# Designing a minibinder against a Bacillales phage protein

The target is a phage protein from Bacillales, possibly a single domain of it.

Target sequence: MKTEFTYKLSPEAKWAHDVKGNAAPVYVKIALNVTEEYATTKYGIAHNILIPFVAEQTLTDESHIQPISLEEYIAETNNE

Starting binder, 83 residues: MSEERKRLLKRIRELIAEKKAYSKLLAETTDEEEKEEYEEKLEEIRRELKEVSEELASAASSEGGSALVEIHLPNFSFAFLVN

A model of the two together, with the target as the first chain:
Amino acid sequence: MKTEFTYKLSPEAKWAHDVKGNAAPVYVKIALNVTEEYATTKYGIAHNILIPFVAEQTLTDESHIQPISLEEYIAETNNE
Amino acid sequence: MSEERKRLLKRIRELIAEKKAYSKLLAETTDEEEKEEYEEKLEEIRRELKEVSEELASAASSEGGSALVEIHLPNFSFAFLVN
Repeated sequence: MKTEFTYKLSPEAKWAHDVKGNAAPVYVKIALNVTEEYATTKYGIAHNILIPFVAEQTLTDESHIQPISLEEYIAETNNE
Repeated sequence: MSEERKRLLKRIRELIAEKKAYSKLLAETTDEEEKEEYEEKLEEIRRELKEVSEELASAASSEGGSALVEIHLPNFSFAFLVN
């Protein structure tokens, strides 16, 4: 089962800026295949356990990484 | 993380920093010649960001991977596979 874990990197991570050059947040998604049982029973645990992995993959300190809901990720990354 | 993936990610961060600087210059200038110059620089940076992100995706694919990492910036996104 494809499962998506979503994160917000704070403006202090220096990954993004707005049109005026001011620091802005960036949004990261980790997609992996896990069992349906794991996805339904361990999602919240995995969401937090993956924070160091996100930090490594983005060259960003863990203090700048916040787990967020998939709904928030979609709202912030969609063109709606 | 492989040294090649780290190198490409650092290049992307360098390009984003340069993009930030030129975006600020563009927003502040009232000189039409400077405006055009900064817009040209930003387009060059955007093109290089695309090229580096494609290289990153290709490099990660050759290493194999079980996880997809997707990074969404306000006007640019890219993805790569990791173990």

All structures and outcomes here were computed, so they are predictions of binding rather than measurements.

## The first helix and the two strands

The first step combined I16R, A67G, V69L and E70Y, and the modelled interaction became much weaker. In the parent, the best design so far, binder I16 rested on target W15, and A67 grazed target A31 and L32. Binder V69 sat against target I30, F53 and Q57, while E70 made both a backbone hydrogen bond and a salt bridge with target K29. Tyrosine cannot keep that charge pairing, and glycine tends to loosen a strand. The variant had no reliable pose, however, so these remain possible causes. The parent was kept.

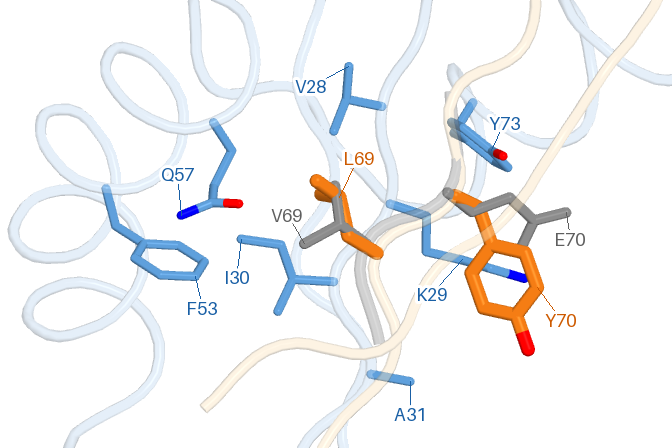
V69L and E70Y near target K29, I30, F53 and Q57, with old side chains in gray, new ones in orange and target residues in blue. Here and below, any dashes link polar atoms that lie close in one sampled model; the discussion ignores those that don't recur across predictions.

Step two, K20Y with L73H, also weakened the modelled interaction sharply. Binder K20 had lain against target H17 and G21, with its backbone hydrogen-bonded to H17. Binder L73 had nestled among target W15, A16 and V26, a nonpolar patch that may suit histidine poorly. No dependable complex emerged to test that idea.

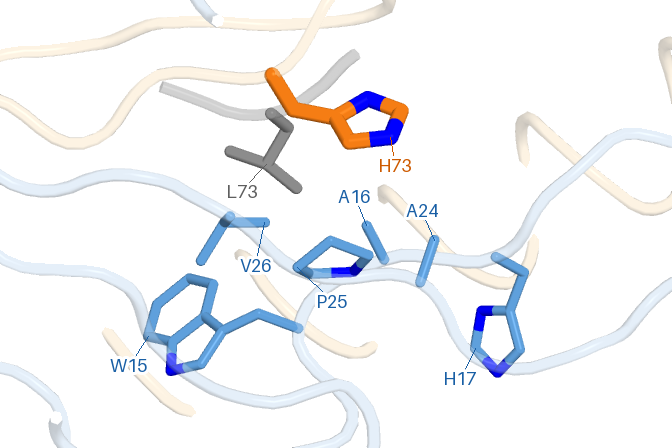
L73H beside target W15, A16 and V26.

With R13M and V82L, the modelled interaction fell steeply and the pose was again uncertain. Binder R13 had touched target W15 and L59 and hydrogen-bonded to the backbone of target A13. Methionine can mimic arginine's greasy stem but not its polar tip. On the second strand, leucine added bulk where binder V82 met target F53. Either mutation could have been responsible.

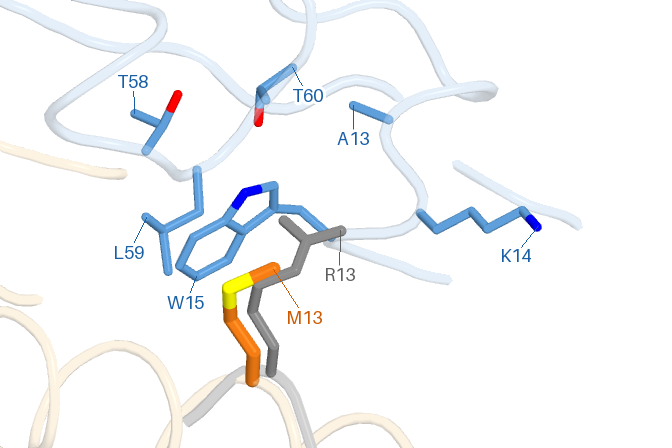
R13M among target A13, K14, W15 and L59.

Next came K24R and F78K, which gave a weaker modelled interaction. Binder R24 gained a hydrogen bond to the backbone of target G21, which the lysine had only brushed. But binder F78 had leaned on target W15, and K78 found no lasting contact. Losing an aromatic neighbour of that tryptophan was plausibly the greater cost. Contacts also shifted near the binder's N-terminus, where M1 let go of target E56 and L59, while R5 reached target Q57 and K6 reached L59.

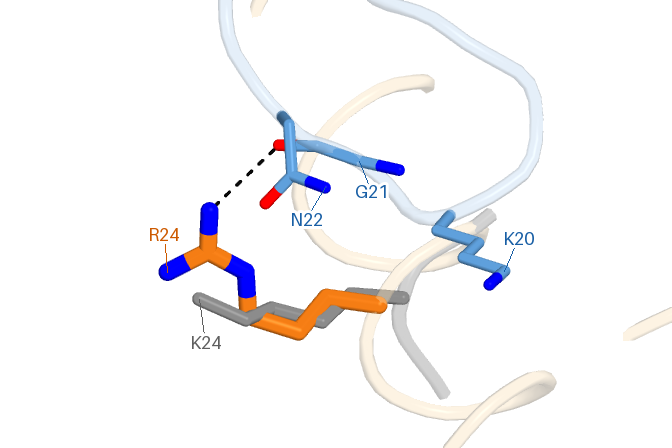
K24R next to target K20, G21 and N22.

The fifth step brought R13N, S23R, S66L and L73M, and the modelled interaction weakened. Binder M73 kept leucine's partners, target W15, A16 and V26. Binder R23 settled on target V19, and L66 stayed marginal. The shorter N13 still touched target W15 but reached neither L59 nor the A13 backbone. Binder K19 also lost its contact with target H17, and binder K20 its hydrogen bond to it. These losses may have outweighed the gains, and the starting design remained the parent.

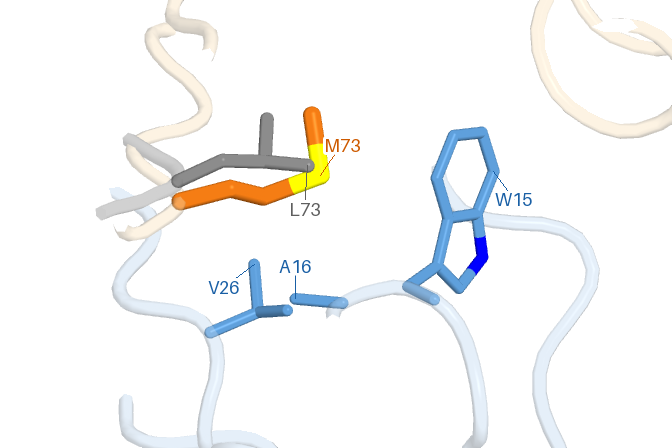
L73M against target W15, A16 and V26.

## Around the target's H17 loop

I12V, K19V, K20M and A67S together made the modelled interaction far weaker, leaving no trustworthy pose. Binder I12 had touched target W15, both lysines had touched target H17, and A67 had been peripheral. Valine is a poor helix former, so adding it twice may have unsettled the first helix, though no single mutation can be blamed.

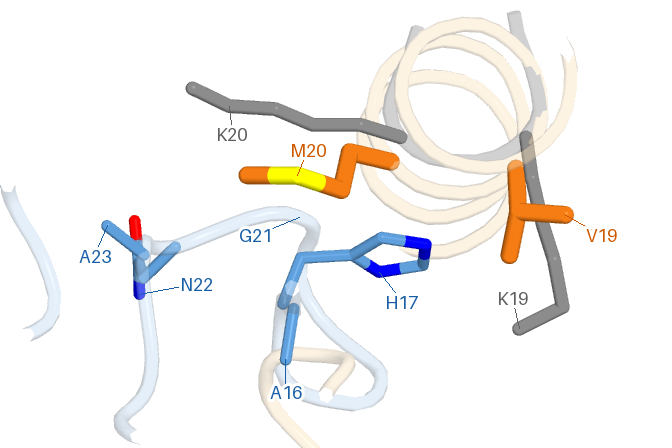
K20M and K19V near target H17 and G21, with the variant laid onto the earlier design's pose.

Step seven paired K19S with K20G, and the modelled interaction grew stronger. Binder K19 had simply lain against target H17, whereas S19 kept that contact and added a hydrogen bond. Binder G20 gave up the lysine's side-chain contacts with target H17 and G21 but retained the backbone hydrogen bond to H17. Further along the helix, binder K6 met target L59, L9 met W15, and R13 traded its packing on L59 for a hydrogen bond to that residue's backbone. Smaller side chains may have let the helix seat better against the loop. The pair was carried forward in the new parent.

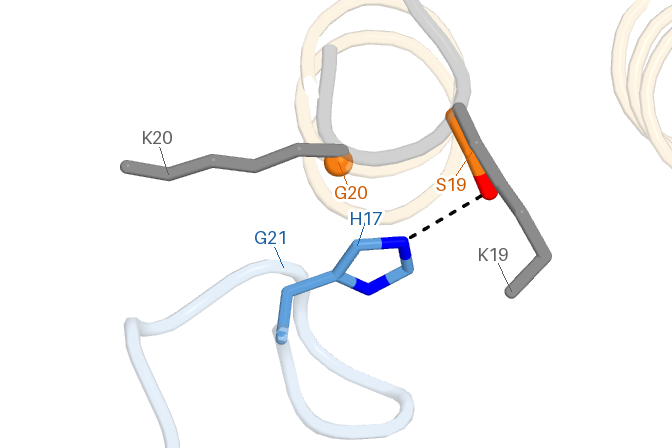
K20G and K19S beside target H17 and G21.

S23A alone left the modelled interaction essentially unchanged. Both serine and alanine only skimmed the target loop from H17 to G21, suggesting that the hydroxyl contributed little. The parent kept S23.

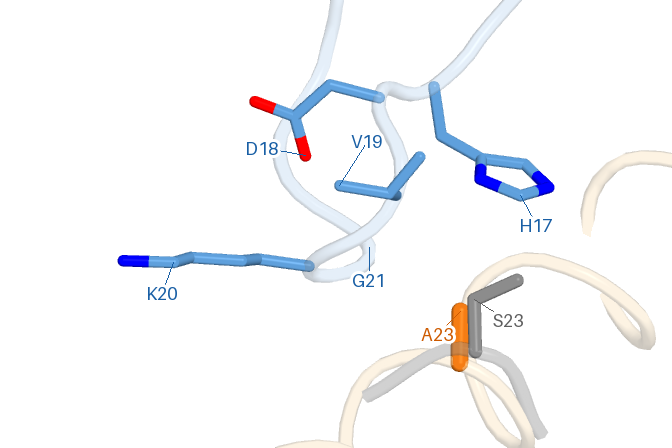
S23A facing target H17, D18, V19, K20 and G21.

The modelled interaction weakened with the next set, E4R, G20E, E33K and E63K. Binder positions 4, 33 and 63 had no persistent target contact before or after. Binder E20 lay against target H17 and hydrogen-bonded to it, and a few new contacts appeared elsewhere. Yet binder S19 lost its hold on H17, and I12 came off target W15. Glutamate may have displaced its neighbour, although the three charge reversals could also have mattered. More contacts at one position did not make a better design.

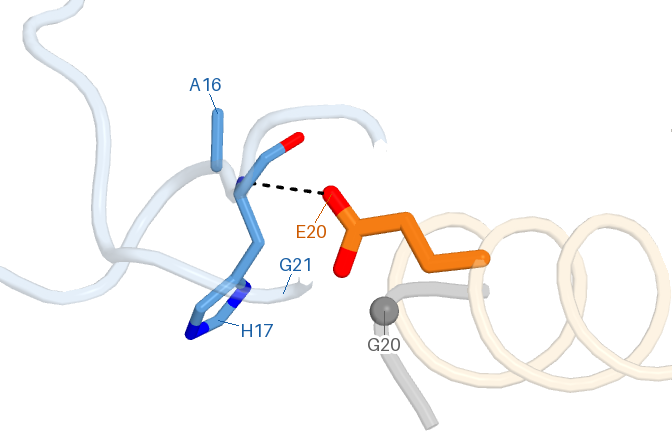
G20E near target A16, H17 and G21.

## The strands facing target Y27 to L32 and F53

Step ten introduced K10M, V69I, H72Q and N83E, and produced a weaker modelled interaction. Binder position 10 drew back from target L59, I69 lost valine's contact with target I30, and position 83 lost its faint touch on target F53. Binder Q72 preserved the backbone pairing with target Y27 and picked up Y73, but lacked histidine's hydrogen bond to the T77 backbone. Binder M1 also lost its hydrogen bond to target E56. Several small losses probably added up.

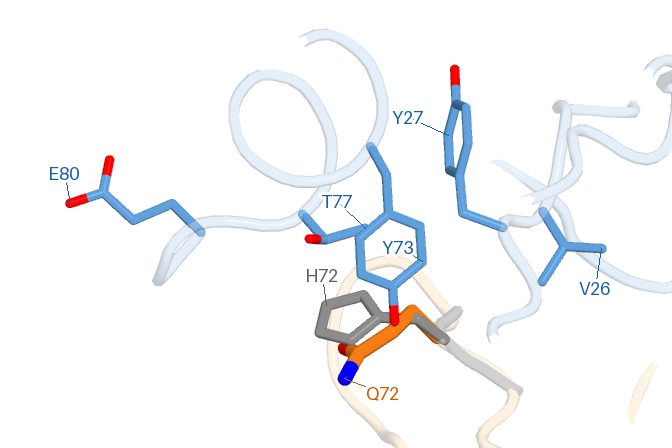
H72Q among target Y27, Y73 and T77.

On its own, I71V made the modelled interaction weaker. Binder I71 had spanned target W15 and V28, while valine, one carbon shorter, reached only V28. Nearby, binder V69 slipped off target Q57, and further away binder K24 lost a hydrogen bond to target N22. Valine is comfortable in a strand, so the likeliest explanation is that the extra carbon was needed to reach the tryptophan.

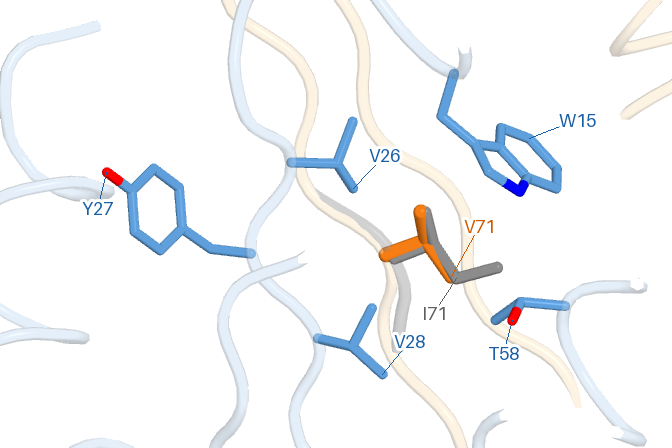
I71V beside target W15 and V28.

V82A, another single mutation, strengthened the modelled interaction. Binder V82 had rested on target F53. Alanine kept that contact and added target Q57, and binder A67 now met F53 as well. The smaller side chain seems to have let the binder's strands sit closer to this target helix. That reading also fits the earlier result with the larger V82L, although that mutation was not tested alone. This design became the parent.

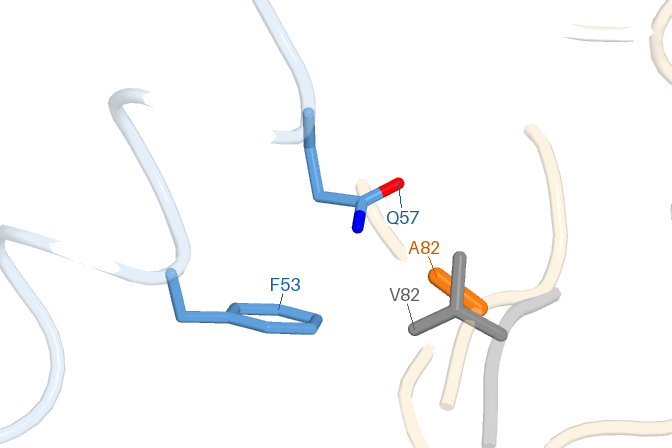
V82A against target F53 and Q57.

## Along the first helix and the loops

After L9P, R13N, I16A and A27F, the modelled interaction was much weaker and the binder could not be placed with confidence. Binder L9, R13 and I16 had all touched target W15, with R13 also hydrogen-bonding to the backbones of target A13, K14 and L59. Binder A27 had met target K20. Proline probably disrupted the helix, and asparagine and alanine offered less reach, but the effects cannot be separated.

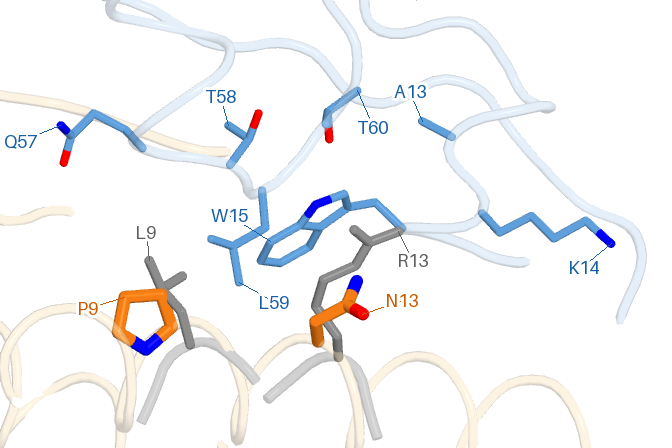
R13N and L9P near target A13, K14, W15 and L59.

Step fourteen combined K6R, I16V, A27S and S66D, and the modelled interaction came out stronger. Binder R6 still lay on target L59, S27 still met target K20, and D66 remained at the fringe near target A31 and L32. Binder position 16 changed most, giving up its contact with target W15 while its backbone gained a hydrogen bond to target H17. Binder K24 lost its contacts with target G21. A closer approach to H17 may have helped, but the contacts do not fully explain the gain. All four mutations passed into the parent.

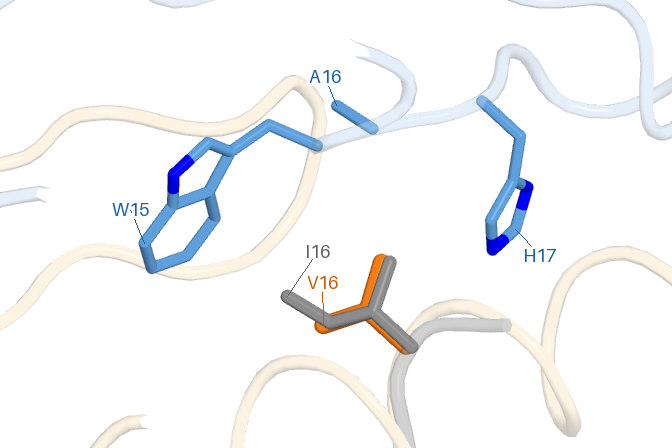
I16V beside target W15, A16 and H17.

K24Y with P74V caused a large drop in the modelled interaction. Binder position 24 hardly touched target K20 and G21 in either design. Binder P74 had skimmed target A16, H17, A24, P25 and E80, and valine skimmed H17, D18 and A24. Such light contacts do not account for the drop, though proline may have been shaping the loop after the first strand.

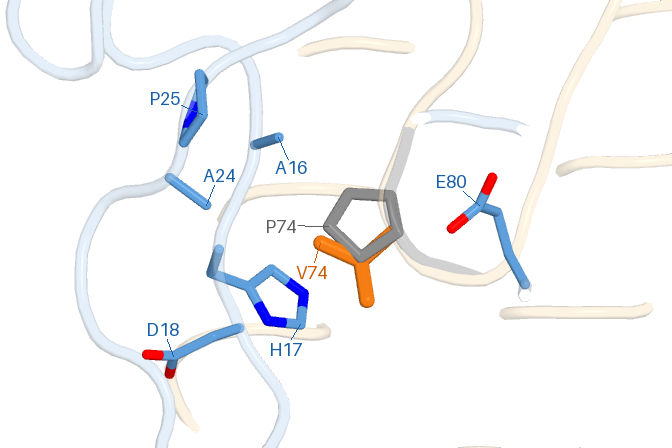
P74V near target A16, H17, D18, A24, P25 and E80.

M1P made no appreciable difference to the modelled interaction. Binder P1 still touched target E56, but lost methionine's contact with target Q57 and the backbone hydrogen bond to E56. Those terminal contacts appear dispensable, and the parent was retained.

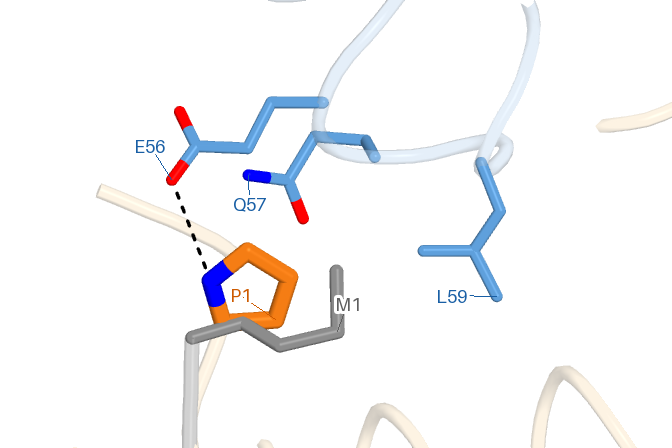
M1P next to target E56, Q57 and L59.

## What this target wants

The best design came from step fourteen and carried K6R, I16V, K19S, K20G, A27S, S66D and V82A. Its interface was confidently modelled, and its predicted interaction was far stronger than the starting design's.

Final binder: MSEERRRLLKRIRELVAESGAYSKLLSETTDEEEKEEYEEKLEEIRRELKEVSEELASAASSEGGDALVEIHLPNFSFAFLAN

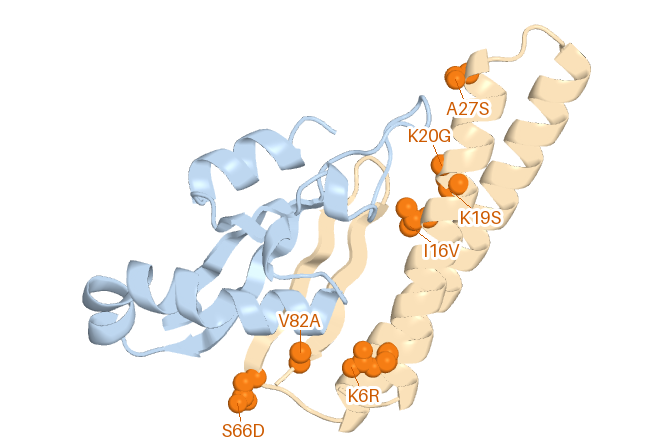
The final complex, with the target in pale blue, the binder in pale orange and the side chains that differ from the start as orange spheres.

The predictions favor surrounding target W15 with hydrophobic side chains, supplied here by binder L9, I12, I71, L73 and F78. The evidence is cleanest at position 71, where isoleucine outperformed valine. They also favor binder R13, which lies on W15 and hydrogen-bonds to the target backbone. Every variant replacing it fared worse, though always alongside other mutations.

The modelled interface also rests on backbone pairing of binder L68, E70 and H72 with target A31, K29 and Y27, supported by the E70 salt bridge and by V69 against target I30 and F53. Elsewhere, small residues were favored: binder S19 and G20 together at target H17, and alanine at binder position 82 against target F53 and Q57. Binder positions 1 and 23 tolerated the substitutions tried.

The predictions argue against shortening binder I71 and, less directly, against bulk at positions 20 and 82, polar residues at 73 and 78, proline within the first helix, and replacing P74.